Researcher: The surface this nanobody covers is a patch of strands on a DUF4286 family protein from Bacteroidota, bordered by a helix and by loops bearing acidic residues.

The target is: MYLYNITYLVSHDIEQDWMRWMKELHVPEMLSTELFTHYRIMRLIEVDQTEGITYAFQFYIEKSVDYKKYISDFAPALRQKAIEKWGDQVVAFRTLMETVQ

The starting binder is: AVQLQASGGGFVQPGGSLRLSCAASGFSFKRGILGWFRQAPGKEREFVSYIRGAFDITYYADSVKGRFTISRDNSKNTVYLQMNSLRAEDTATYYCAKLLDPDYPDSDDGNNYWGQGTQVTVSS

Co-folded model of the target and the binder:
């Protein structure tokens, strides 16, 4: 089992519109690839919020080949759509994790 | 408007050191991702290092790891590249860049903003 975690720092100015867009458009498009089993949304607390709100979108992946297929076949276009809409008002940091226990 | 001004280049002997500076404006420096690229004559521009303003996460190309250190000063909106143990192959024009999404796997292009370069020449 793998966890594809995307940490987003989202400008306060766009946060509500961005979250709606994530839930209604972007995440559904990611899930439509059928490479993720499910996902969770977490908000980081006790962190510096001067520049915005920090969310972790945690996408669960059963096999490492599914991750590689997402990155090679789908991620470029999906990430470009997000960049075109939000520019630098959202920054993302991505980590891939595997289950240890 | 995004503005990036690199400075601190020069001539140095092998084994020497230089410190590059990049003054930045026109975006949130604390949220921004800033980095260094270099281009030798006749070669493609290559990644050197970046630093994420959020969380202070740093990345280095394998060719410079252990020799170069990227850092930032939020009070001056400035990113630094400390280059130690310089080698002839480090000779290049060094560019400061604002990166939008450096985890983007297939692109060295389109979404970055580039400053003017500063020349580093390492020769005996």
């Amino acid at each position: 089992m793998y966890l594809y975690n995307i940490t987003y720092l989202v400008s306060h100015d766009i946060e509500q519109d961005w979250m709606r867009w994530m839930k209604e458009l972007h995440v559904p498009e990611m899930l439509s690839t059928e490479l993720f089993t499910h996902y969770r949304i977490m908000r980081l607390i006790e962190v510096d919020q001067t520049e915005g709100i920090t969310y972790a979108f945690q996408f669960y992946i059963e096999k490492s080949v599914d991750y590689k297929k997402y990155i090679s076949d789908f991620a470029p276009a999906l990430r470009q759509k997000a960049i075109e809409k939000w520019g630098d008002q959202v920054v993302a940091f991505r980590t891939l994790m595997e289950t240890v226990q | 408007a995004v503005q990036l001004q690199a400075s601190g280049g020069g001539f140095v002997q092998p084994g020497g050191s230089l410190r590059l500076s990049c003054a930045a404006s026109g975006f949130s420096f604390k949220r921004g991702i800033l980095g260094w690229f270099r281009q030798a004559p006749g070669k493609e521009r290559e990644f050197v290092s970046y630093i994420r303003g959020a969380f202070d996460i740093t990345y280095y190309a394998d060719s410079v790891k252990g020799r170069f250190t990227i850092s930032r000063d939020n009070s001056k909106n400035t990113v630094y590249l400390q280059m130690n143990s310089l080698r002839a192959e480090d000779t290049a024009t060094y560019y400061c860049a604002k990166l939008l999404d450096p985890d983007y796997p297939d692109s060295d292009d389109g979404n970055n903003y580039w400053g003017q370069g500063t020349q580093v020449t390492v020769s005996s």

How do they meet?

Modeller: Numbering sequentially along each chain, the binder's R31 in CDR1 reaches the target's acidic E51 and D88. F55 in CDR2 lies against the strands, while D101 and D103 in CDR3 pair with target arginines. All structures and effects here are computed predictions, assessed at the interface rather than measured.

Researcher: What happens with R52L and D106S?

Modeller: Predicted binding is improved, and this candidate becomes the parent for further mutations. Position 52 trades a hydrogen bond to the target's A92 backbone for packing against V91, and keeps F93. Leucine plausibly suits that nonpolar patch, though D106S, at the fringe of the interface, may contribute.

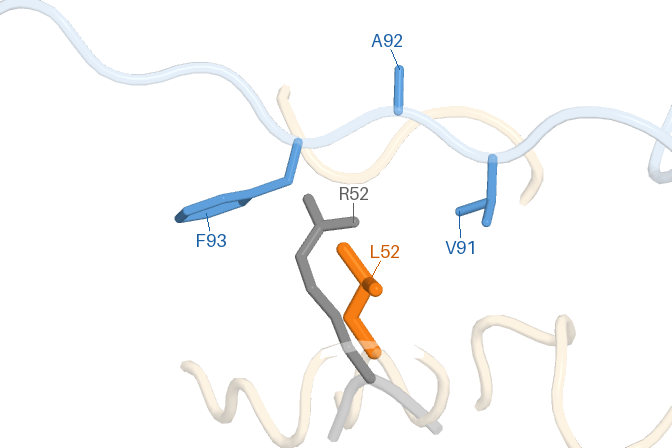
R52L beside target V91, A92 and F93, with the old side chain gray, the new one orange and the target blue. Dashes in these pictures mark polar contacts in a single prediction; some don't hold up in repeat predictions, and the text doesn't count them.

Researcher: And G32A?

Modeller: It is predicted to stabilize the complex and is kept. Neither residue makes lasting contact with the target, so contacts don't explain the gain. Alanine may restrain CDR1.

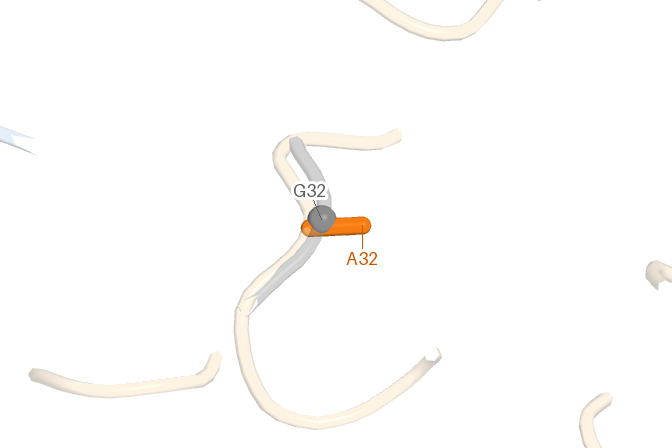
G32A, with no target residue near enough to show.

Researcher: What about R31F with F55V?

Modeller: The pair is predicted to impair binding severely and is dropped. The candidate cannot be placed reliably, so its contacts are unknown. In the parent, R31 forms a salt bridge with target E51 and hydrogen bonds to the E51 and D88 backbones, which a phenyl ring cannot do. Valine also offers less surface than F55 for covering target T7, L9 and F93.

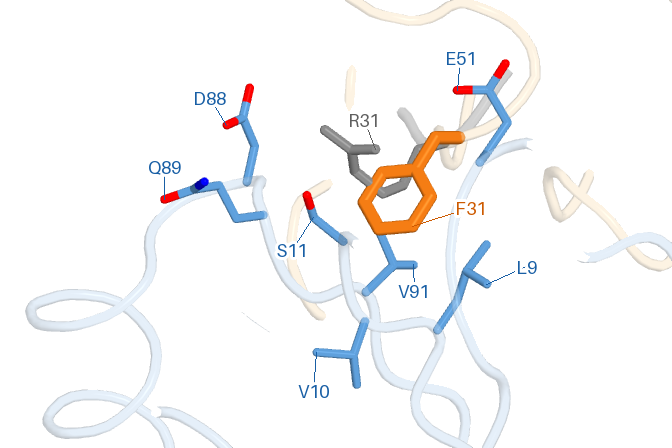
R31F near target L9, E51 and D88.

Researcher: How do R31K, L52M and L100K fare?

Modeller: The predicted effect is strongly negative, so the parent stays. K31 hydrogen-bonds to target S11 but lacks arginine's polar links to E51 and D88. M52 loses target V91, and K100 loses target D88. Any of these losses could matter.

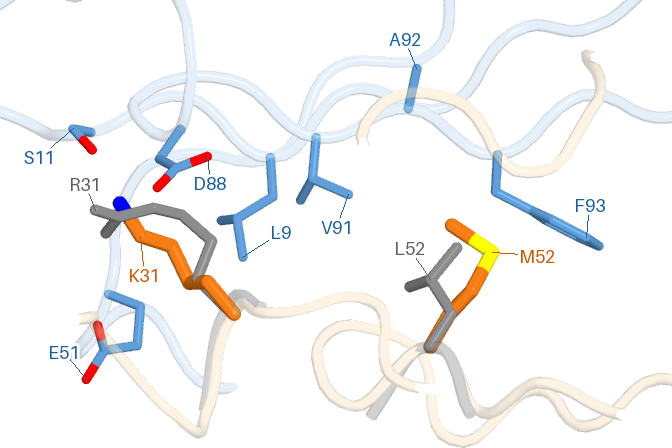
R31K and L52M among target S11, E51, D88, V91 and F93.

Researcher: Suppose CDR3 takes L100R, D101I and N111V.

Modeller: That is predicted to destabilize the complex greatly, and no dependable arrangement emerges. The parent, which stands, uses L100 to pack against target I83, D101 to pair with target R79, and N111 to hydrogen-bond to target Q80. Swapping polar and nonpolar character probably mismatches this helix.

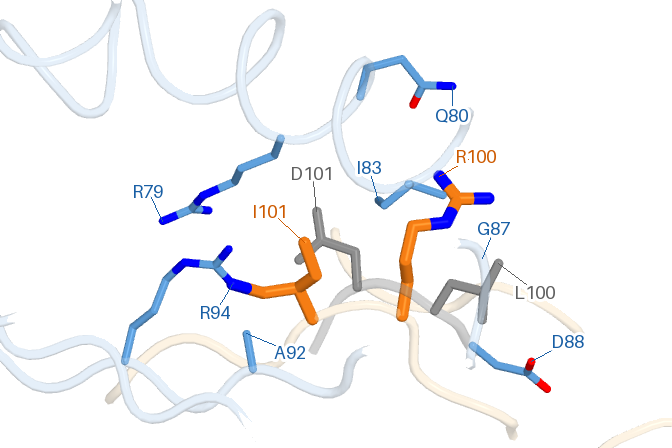
D101I and L100R near target R79, I83 and D88.

Researcher: And F55N with D101R?

Modeller: Predicted binding is sharply reduced, and neither is kept. The binder's placement is uncertain, but the mutations remove a ring from the strands and put a positive charge where aspartate pairs with target R79. Either could be costly.

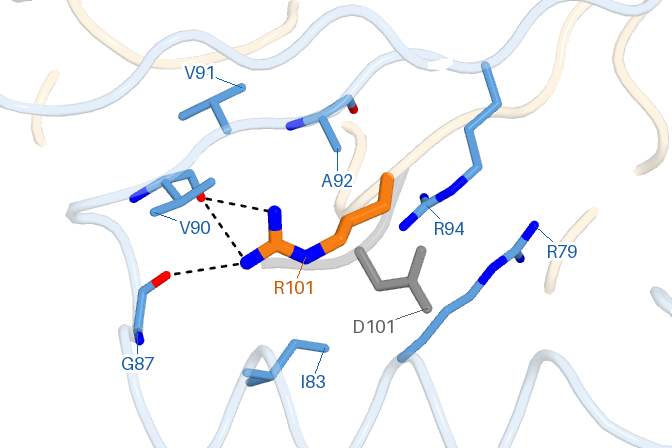
D101R near target R79, I83 and R94.

Researcher: What does F55Y do?

Modeller: This candidate is predicted to bind much more weakly and is set aside. The ring leaves target T7, L9 and F93 for V47 and T54, hydrogen-bonding to the latter. The new bond apparently cannot repay the lost packing.

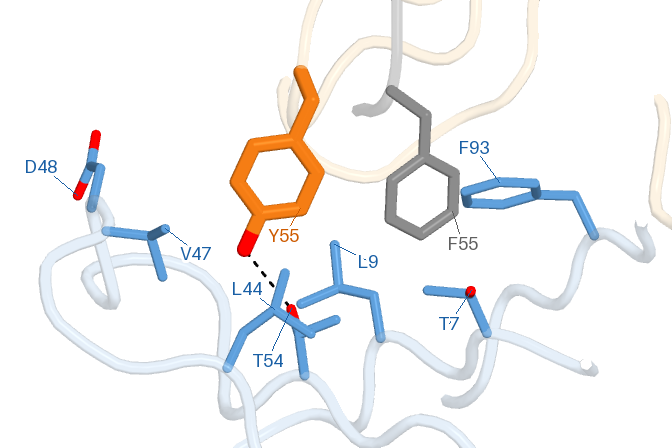
F55Y among target T7, L9, V47, T54 and F93.

Researcher: And L52I?

Modeller: Predicted binding is essentially unchanged, so the parent keeps leucine. Isoleucine holds on to target F93 while losing V91, suggesting some tolerance of shape here.

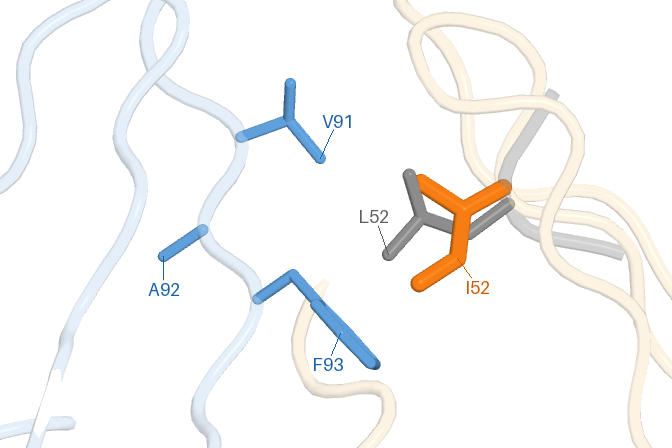
L52I beside target V91, A92 and F93.

Researcher: What comes of R31W and D103E?

Modeller: They are predicted to impair binding greatly and are discarded. E103 keeps the salt bridge to target R94 and adds one to R79, plus a hydrogen bond to Y4. W31 rests against target L9 and E51 without arginine's polar bonds, a loss that may outweigh those gains.

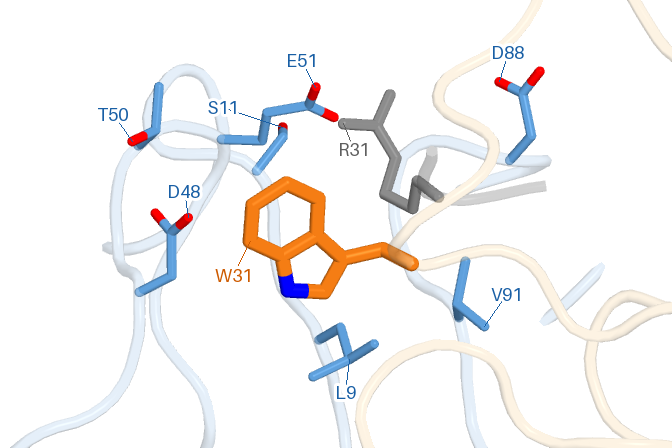
R31W near target L9, E51 and D88.

Researcher: How about N111T?

Modeller: The predicted effect is negative, so asparagine stays. Threonine still touches target I83 but loses the hydrogen bond to Q80, perhaps because its reach is shorter.

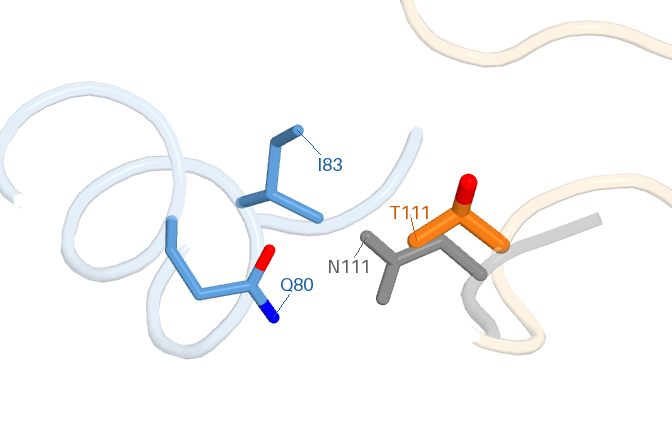
N111T beside target Q80 and I83.

Researcher: And A54S?

Modeller: It is predicted to destabilize the complex and is not kept. Both residues only graze target L9, and the contacts offer no clear explanation.

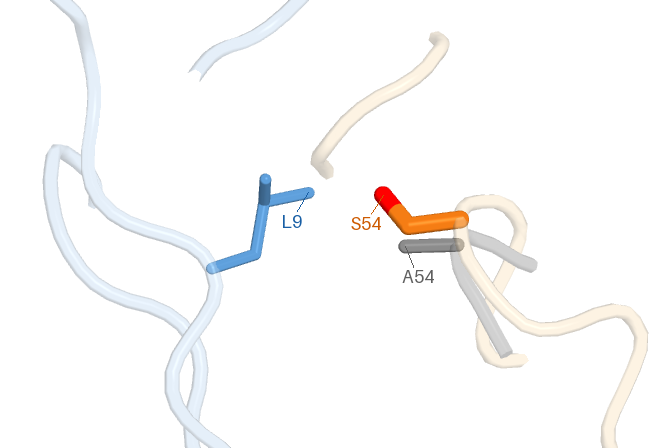
A54S beside target L9.

Researcher: What does L99M do?

Modeller: It is predicted to improve binding and joins the parent. Position 99 has no persistent target contact either way. The binder's F55 gains packing against target A92, so the effect may be indirect.

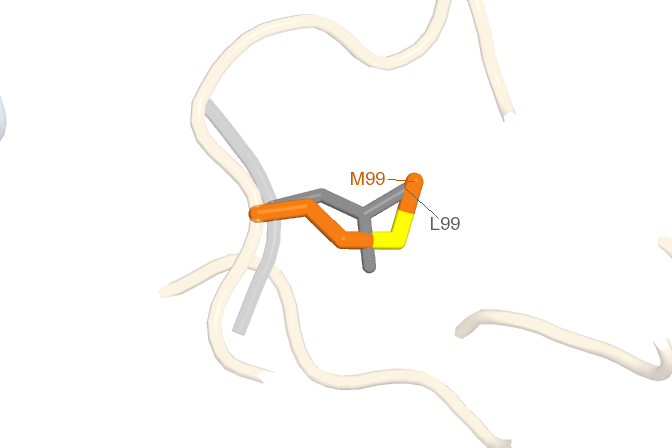
L99M, with no target residue close enough to draw.

Researcher: What about K30Q, L52F, F55K and L100I together?

Modeller: The predicted effect is strongly negative, and the parent stands. There is no trustworthy bound structure to read. Putting lysine where F55 covers a largely nonpolar patch is a plausible cause, but it cannot be separated from the other mutations.

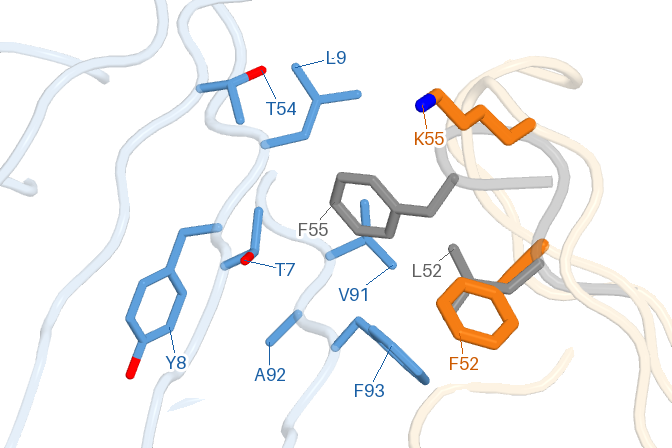
F55K and L52F laid onto the parent's pose, near target T7, L9, V91 and F93.

Researcher: And F27N, R31Y, L52K and L100D?

Modeller: This candidate is predicted to bind far more weakly and is dropped. Its position on the target is unresolved. It gives up R31 and puts charges in place of the leucines against target V91, F93 and I83. D100 might also repel target D88.

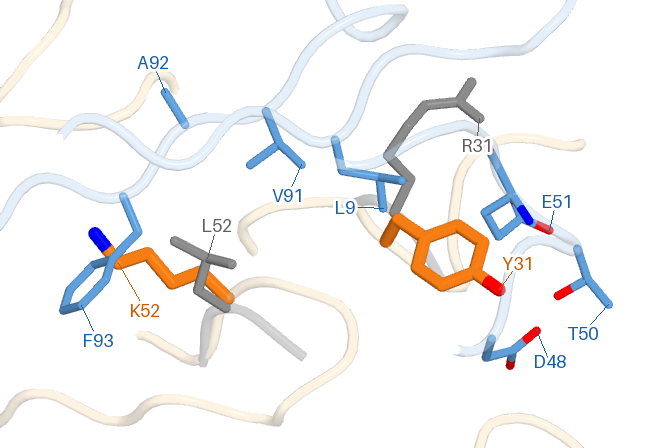
R31Y and L52K laid onto the parent's pose, near target E51, V91 and F93.

Researcher: What happens with R31N alone?

Modeller: Predicted binding is greatly reduced, so arginine remains. N31 touches target L9 and E51, but the salt bridge and backbone hydrogen bonds vanish. The binder's S28 and K30 also lose target E51, suggesting that R31 anchors this stretch of CDR1.

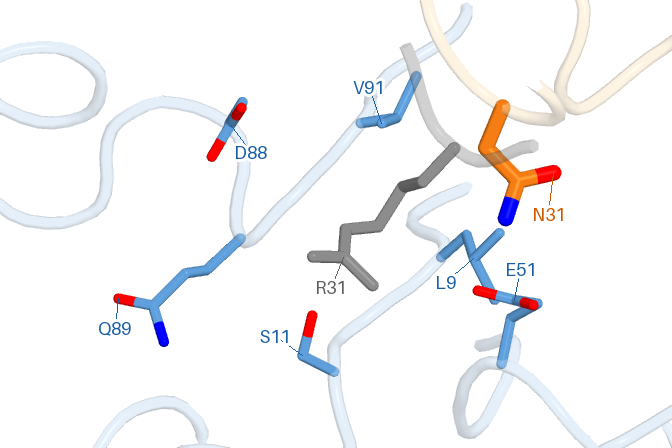
R31N near target L9, E51 and D88.

Researcher: And L100K alone?

Modeller: It is predicted to destabilize the complex substantially, and leucine stays. Lysine retains target I83 but loses packing against G87 and D88, forming no salt bridge with that aspartate. The spot seems to favor nonpolar packing despite the nearby charge.

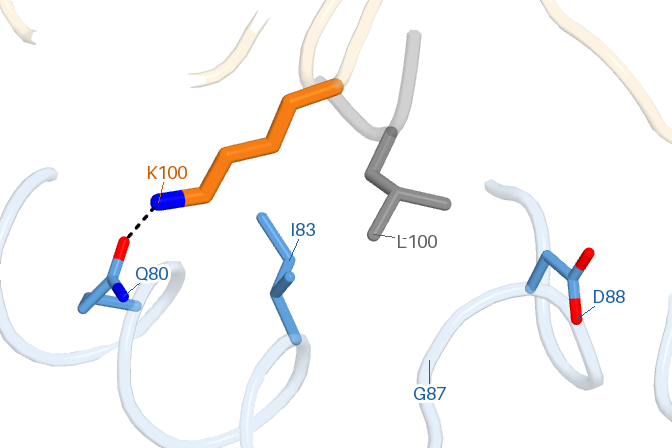
L100K beside target I83, G87 and D88.

Researcher: How do L52I, Y104D and D109S fare?

Modeller: The predicted effect is positive, and all are carried forward. The contacts don't show why: I52 now only skims the strands, position 104 brushes target R79 before and after, and position 109 makes no lasting contact. Aspartate might suit the charge of R79. Since L52I alone was neutral in an earlier parent, the other mutations or the combination may be responsible.

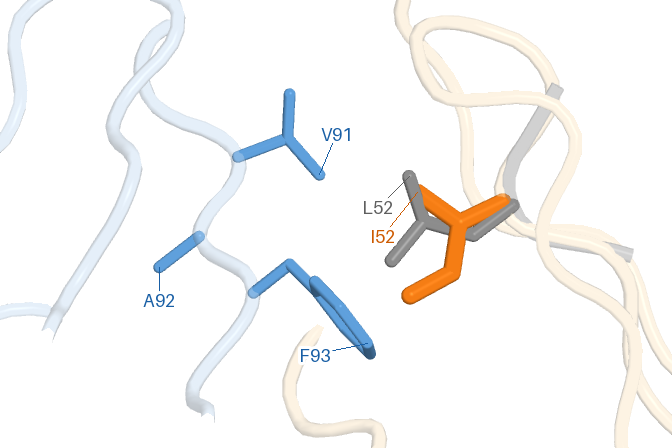
L52I near target V91, A92 and F93.

Researcher: What about K30R, G53I, P105T and G110P?

Modeller: This candidate is predicted to bind more tightly and becomes the parent. R30 stays against target E51 and adds a salt bridge to D48, while the binder's D101 switches from target R79 to R94. The other mutated positions make no stable contact but could shape their loops, so the credit belongs to the set.

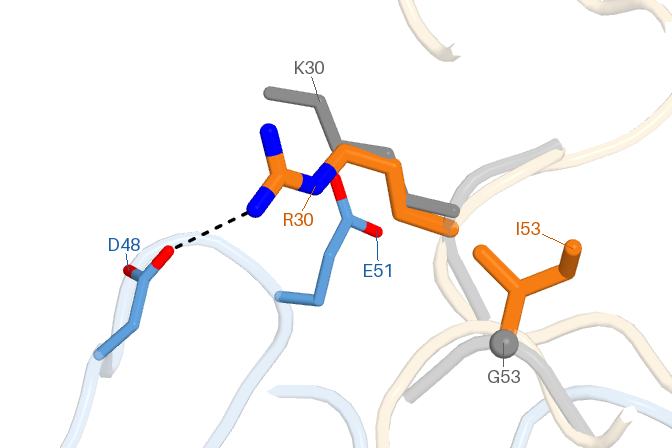
K30R and G53I, with target D48 and E51.

Researcher: And S28M, D101G and D103L?

Modeller: They are predicted to impair binding severely and are rejected. No reliable placement emerges, but the new residues cannot reproduce the hydrogen bond from S28 to target E51 or the aspartates' salt bridges to target R94, which likely matters.

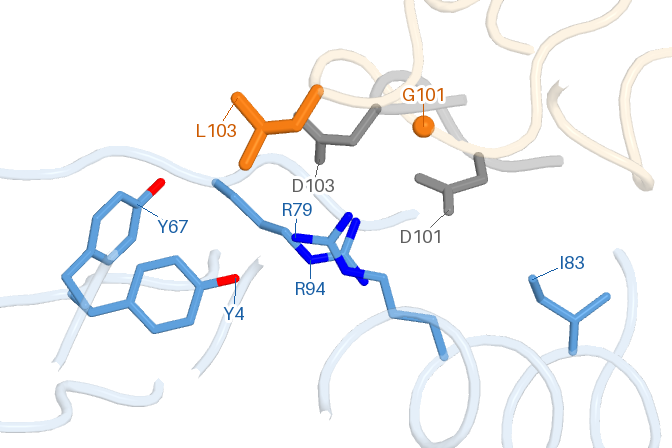
D103L and D101G near target R79, I83 and R94.

Researcher: Which design is best overall?

Modeller: The current parent, which is predicted to bind far more tightly than the start and has a confidently modelled interface. It carries K30R, G32A, R52I, G53I, L99M, Y104D, P105T, D106S, D109S and G110P.

Its sequence is: AVQLQASGGGFVQPGGSLRLSCAASGFSFRRAILGWFRQAPGKEREFVSYIIIAFDITYYADSVKGRFTISRDNSKNTVYLQMNSLRAEDTATYYCAKMLDPDDTSSDSPNNYWGQGTQVTVSS

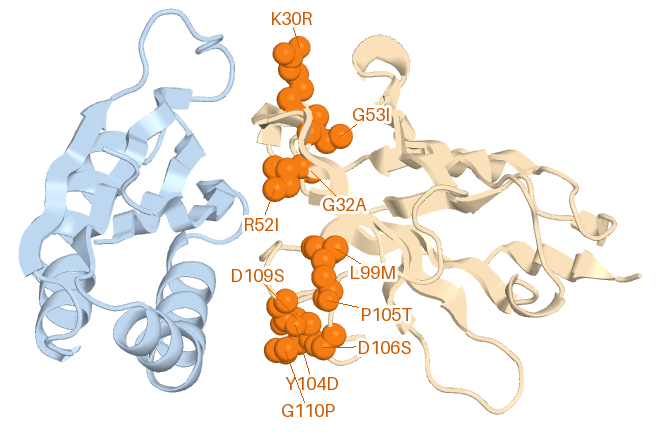
The whole final complex, with the target pale blue, the binder pale orange and side chains that differ from the start as orange spheres.

Researcher: So what does this target want from a binder?

Modeller: The predictions favor nonpolar packing flanked by complementary charges. In CDR1, that means R31 bonding to target E51 and the D88 backbone, supported by S28 and possibly by R30 reaching target D48. In CDR2, they favor F55 over target T7, L9 and F93, with leucine or isoleucine at 52. In CDR3, they favor L100 against target I83, acidic residues at 101 and 103 facing target R94 and R79, and N111 bonding to target Q80. Loop residues without direct contacts, such as A32 and M99, can help too.

They argue against replacing R31, adding even a hydroxyl to F55, putting a charge at 100, or removing the acids at 101 and 103, though the evidence for those acids comes only from combined mutations.